Single edits to a minibinder against endoribonuclease YbeY

The target was endoribonuclease YbeY from the Patescibacteria group.

Target sequence: MSIRLEINNATKEKIDAKILKTAAKVFGKKMKINKQTVSVAFVDQAKIKKLNQQYRGLNRVTDVLSFADSGQSLGELIICYPQIKRQAKQMRQAIQTELVFIFIHGLLHLVGYDDATDKGRKEMTGLGKKLSNQILITN

Starting binder sequence: MLTKERFEKLMNFAMKNPELRRPLFFQLKKIPPEEGKKWFEEAIEKAPPEKREIMIEIYEEYLKELQ

All structures and binding outcomes described here were predicted by computation, and none was measured in a laboratory.

The first candidate, K9R, was a poorer predicted binder than the starting design. In the binder's first helix, K9 had hydrogen-bonded to target Q36 and to the backbone of target loop residues D69, G71 and S73. Arginine could not be placed reliably, and its broader tip may have fitted this loop less well.

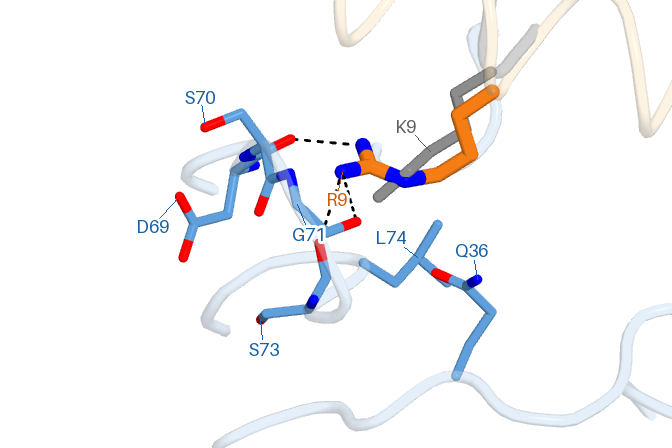
K9R near target Q36, D69, G71 and S73, with the old side chain gray, the new one orange and target residues blue. Throughout, dashed lines are the polar contacts of just the one model drawn; a bond that most other predictions lack is treated as absent in the text.

With P23K, in the second helix, computed binding went down sharply. The proline had rested against target G112 and Y113, whereas the lysine's position was uncertain. There was probably too little room for a long side chain.

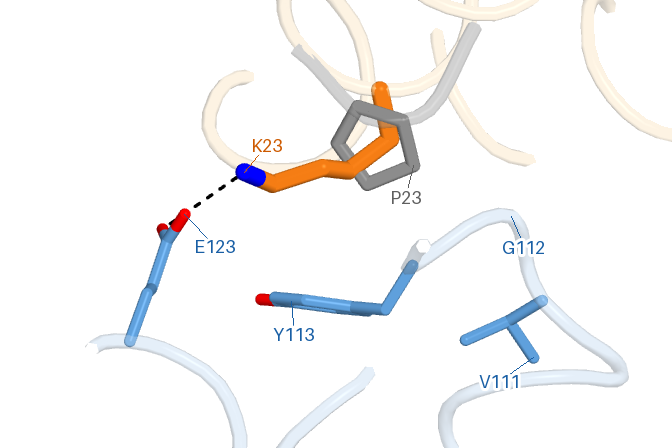
P23K beside target V111, G112 and Y113.

F13W, in the first helix, left computed binding about the same and was not kept. Tryptophan preserved phenylalanine's contacts with target I33 and L74 and exchanged Q36 for V111. Binder K9, L10 and N17 each lost some packing, possibly offsetting any benefit of the larger ring.

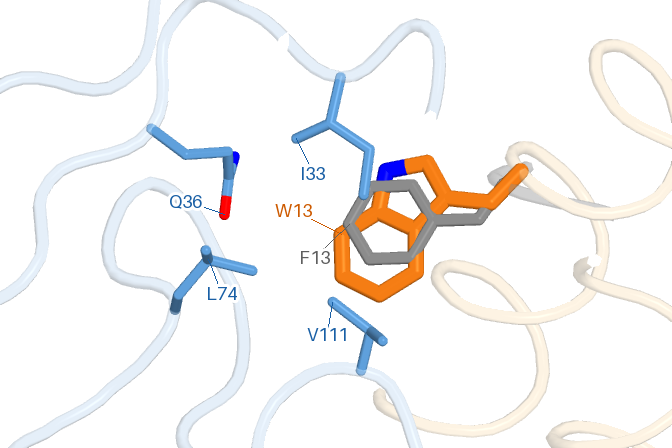
F13W among target I33, Q36, L74 and V111.

R22K, in the second helix, gave a better predicted binder and became the best design so far. Arginine had formed a salt bridge with target E123 while lying near the like-charged target K119. Lysine lost the bridge and stayed near K119, so the contacts did not explain the gain.

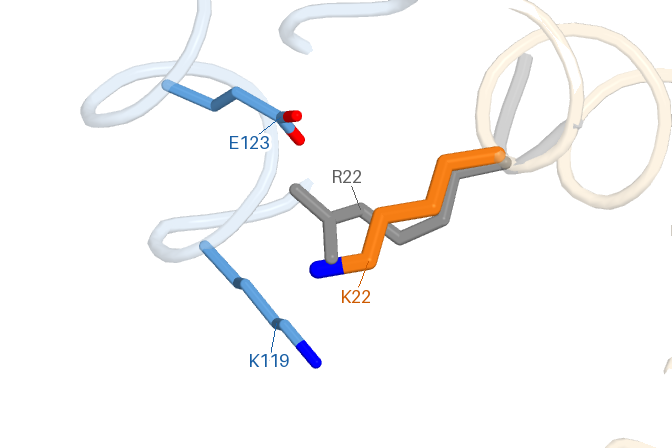
R22K with target K119 and E123.

Computed binding went up again when P23G was added, and this edit was also carried forward. Glycine only grazed target V111, G112 and Y113. Binder E19 gained packing against target M31 and a hydrogen bond to target Y113, and binder N17 bonded to the backbone of target K30. In exchange, E19 lost its salt bridge to that lysine, and binder L20 lost its contact with Y113. Binder K22 also no longer lay near target K119. Removing the proline ring may have let the helix settle more favorably.

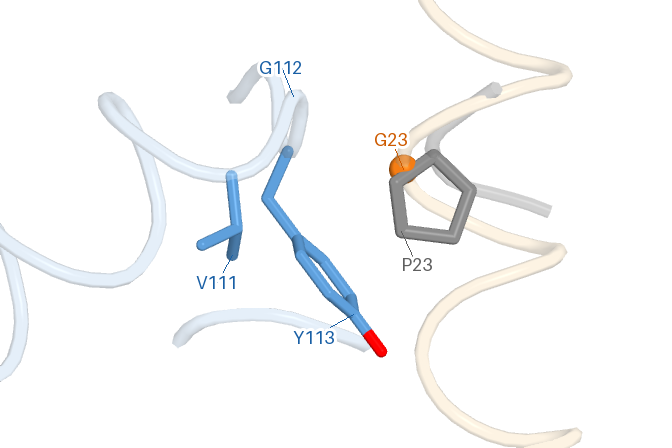
P23G beside target V111, G112 and Y113.

N17L, in the loop between the first two helices, made a far poorer predicted binder than the best design so far. Asparagine had packed against target M31 and hydrogen-bonded to the backbone of target K30 and M31. Leucine had no dependable placement, and its inability to form those bonds was a likely cause of the loss.

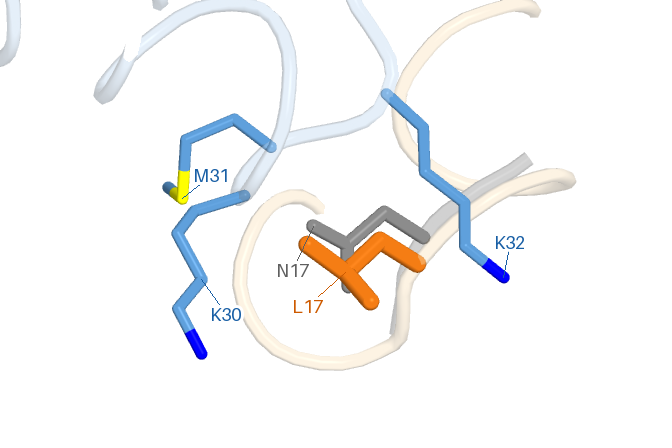
N17L near target K30, M31 and K32.

The E19L candidate was a comparable predicted binder and was not adopted. At this second-helix position, leucine retained the packing against target M31 and the bond from its own backbone to target Y113. It gave up the side-chain bond to Y113 and contact with target L127, but also removed a negative charge near target E123. These effects may have cancelled.

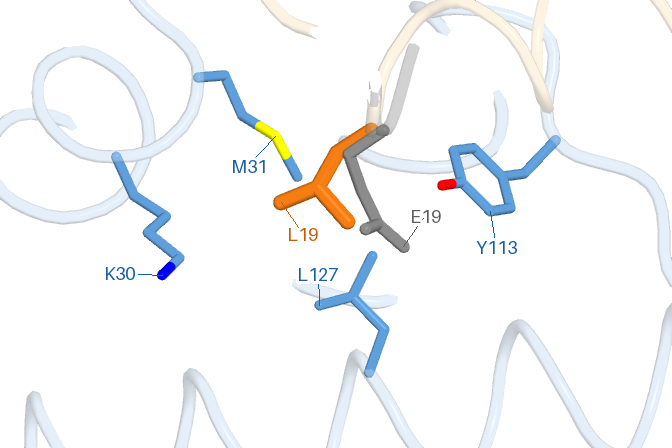
E19L with target M31, Y113 and L127.

K22P sent computed binding down steeply. In the best design so far, K22 now lay against target Y113 and E123 and formed a salt bridge with the latter. Proline kept only the Y113 contact, and binder E19 lost its side-chain interactions with target M31, Y113 and L127. The rigid ring may have disturbed this end of the helix.

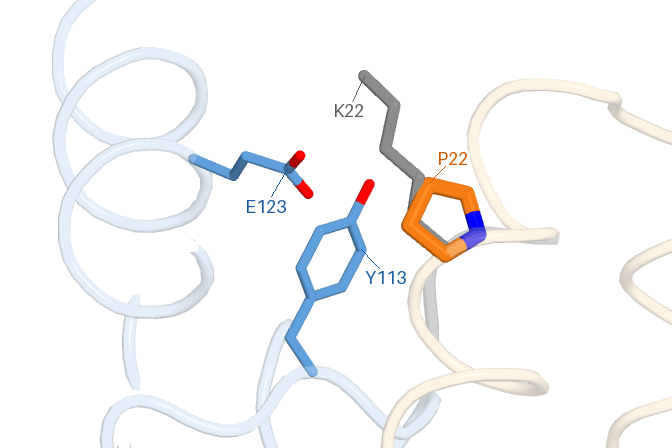
K22P beside target Y113 and E123.

R6Q, in the first helix, produced a much poorer predicted binder. Arginine had leaned on target A68 and hydrogen-bonded to the backbone of target H109. Glutamine, shorter and uncharged, only brushed target A68, D69 and S70, apparently unable to reach that backbone.

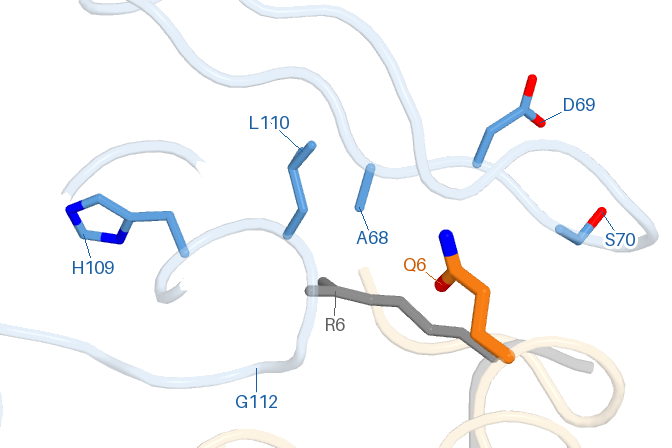
R6Q near target A68, D69, S70 and H109.

Computed binding also went far down with Q27N, in the second helix. Asparagine kept glutamine's hydrogen bond to the backbone of target G112 but no longer packed there. Binder F13 lost contact with target Q36, and binder E19 lost its packing with target M31 and side-chain bond to target Y113. Holding the G112 bond with a shorter side chain may have pulled the binder out of position.

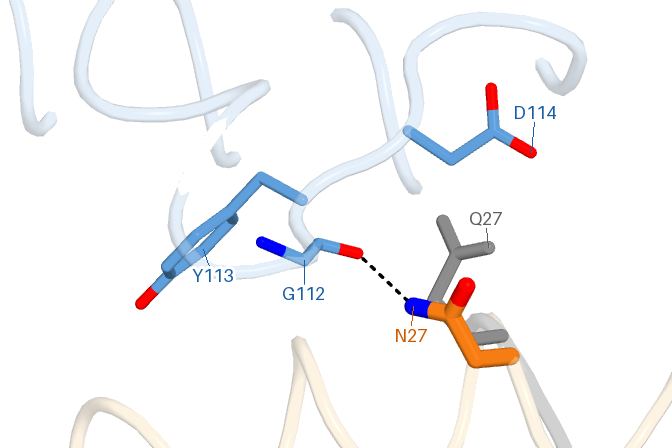
Q27N with target G112, Y113 and D114.

The R6V candidate was a far poorer predicted binder. Valine made only marginal contact with target D69, losing arginine's interactions with target A68 and H109, and binder E19 came away from target M31. Together with R6Q, this suggested that the position needed length, positive charge or both.

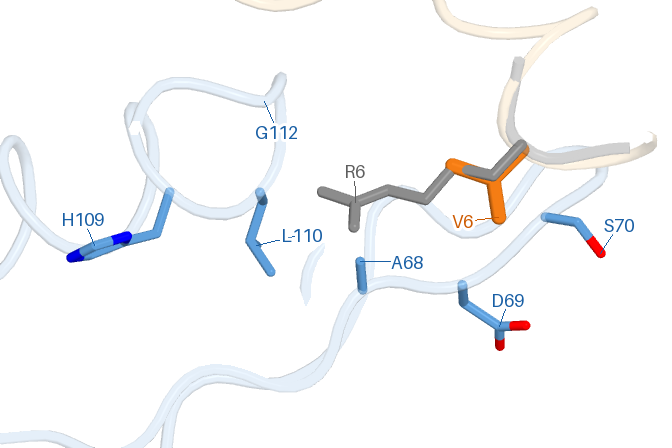
R6V near target A68, D69 and H109.

With F13M, computed binding was essentially unchanged, and phenylalanine was retained. Like tryptophan, methionine contacted target I33, L74 and V111 but not Q36. This largely nonpolar patch seemed to accept sizeable hydrophobic side chains, aromatic or otherwise.

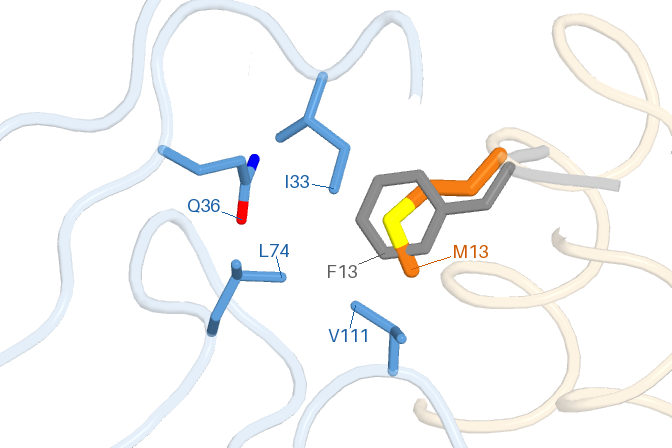
F13M among target I33, Q36, L74 and V111.

Computed binding went down with L20V, in the second helix. Leucine had spanned target M31, I33 and V111, while the shorter valine reached only M31, probably leaving the hydrophobic surface less well covered. Binder K16 gained contact with target K32, but binder E19 lost contact with target L127.

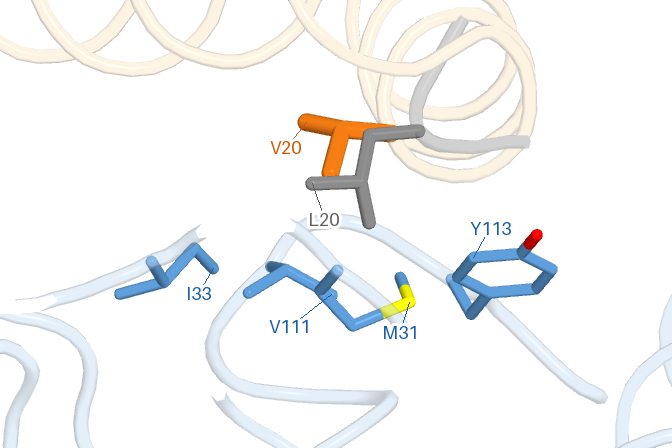
L20V with target M31, I33 and V111.

K9Q yielded a better predicted binder and joined R22K and P23G in the best design so far. Glutamine kept lysine's hydrogen bonds to target Q36 and the backbone of G71 and S73, along with the packing against S70. The bond to target D69 disappeared, as did that between binder N17 and target K30, so the contacts alone did not account for the gain. Given the K9R result, a compact, neutral amide may have suited this loop better than a long, charged side chain.

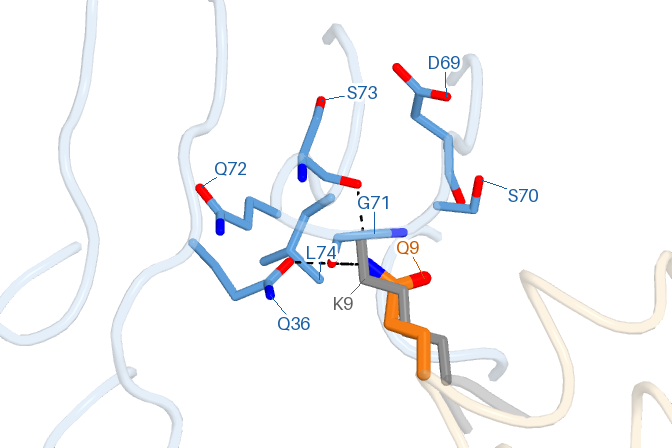
K9Q near target Q36, D69, S70, G71 and S73.

G23H made a much poorer predicted binder than this updated design. Glycine had sat lightly against target V111, G112 and Y113, and histidine could not be positioned with confidence. As with lysine here, crowding was the likely explanation.

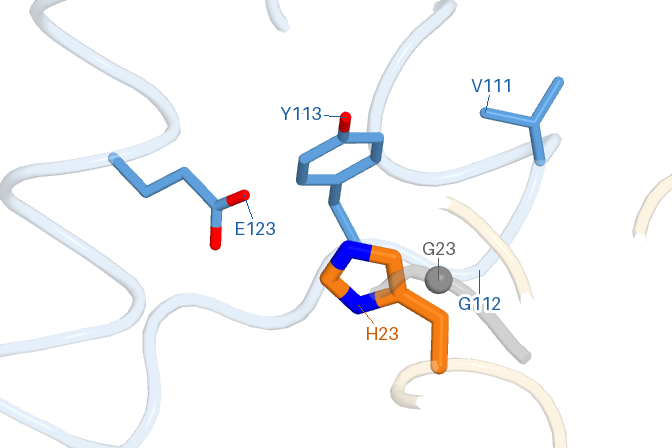
G23H beside target V111, G112 and Y113.

E5N, in the first helix, made little difference to computed binding and was set aside. Both side chains only skimmed target S70, consistent with a peripheral position, although binder F13 picked up a contact with target V111.

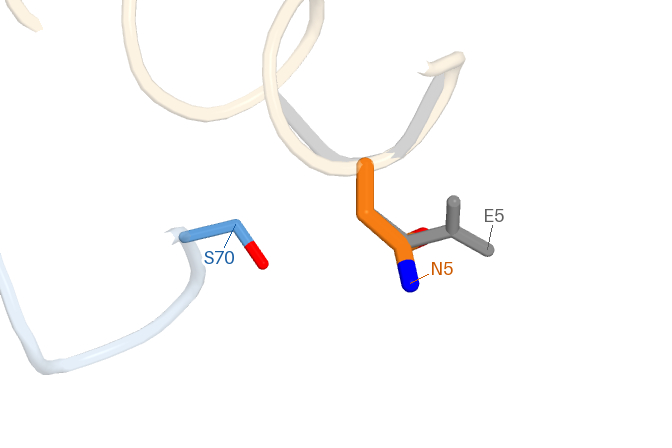
E5N next to target S70.

F13T brought computed binding down by a wide margin. Phenylalanine had covered target I33, Q36 and L74, whereas no reliable pose emerged for threonine. Since tryptophan and methionine were tolerated, threonine was probably too small and polar for this patch.

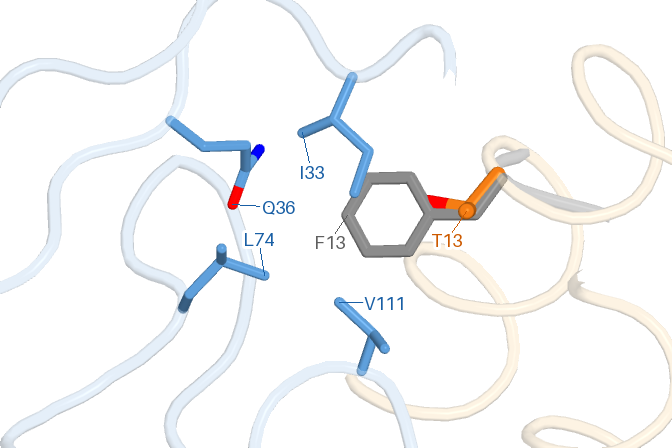
F13T, laid onto the earlier design's pose, among target I33, Q36, L74 and V111.

K16D, at the end of the first helix, gave a poorer predicted binder. Both residues made only faint contact with target K32. Binder F13 gained packing with target V111 while binder E19 lost it with target M31. These shifts offered no clear explanation, and placing an opposite charge near K32 brought no net benefit.

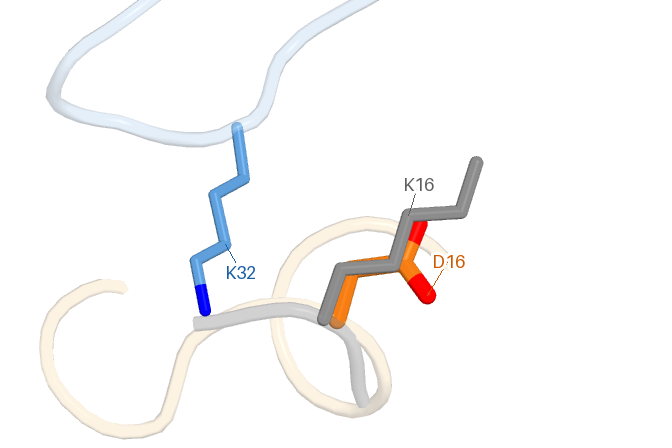
K16D next to target K32.

The best design overall carried K9Q, R22K and P23G. It was a far better predicted binder than the starting design, and its interface was modelled with confidence.

Final binder sequence: MLTKERFEQLMNFAMKNPELRKGLFFQLKKIPPEEGKKWFEEAIEKAPPEKREIMIEIYEEYLKELQ

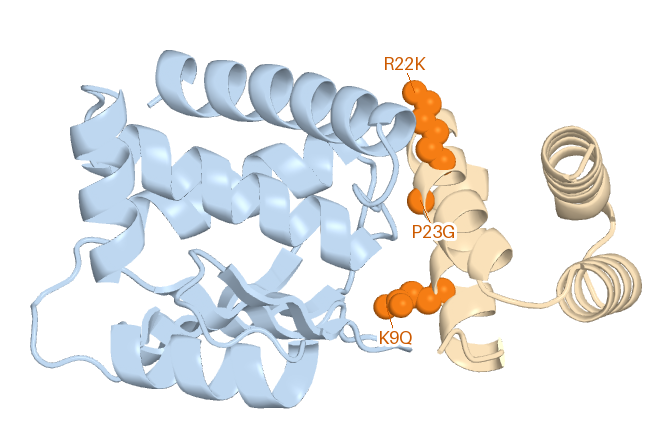
The final complex, with the target pale blue, the binder pale orange and the side chains that differ from the start as orange spheres.

Overall, the predictions favored a hydrophobic center, with binder L10, F13 and L20 covering target M31, I33, L74 and V111. Position 13 needed a large nonpolar side chain, and position 20 preferred leucine to valine. Around this center, they favored side chains able to hydrogen-bond to the target's backbone: binder R6 to H109 or L110, Q9 to G71 and S73, N17 to M31, and Q27 to G112. Glycine did best at position 23 and lysine at 22, while positions 5 and 19 tolerated the edits tried. Binder F26 lay against target Y113, D114 and G120, and binder K30 formed a salt bridge with target D114, although these two, like L10, were never varied. The predictions argued against bulk at 23, proline at 22, arginine at 9, aspartate at 16, leucine at 17, a small polar residue at 13, and shorter side chains at 6, 20 or 27.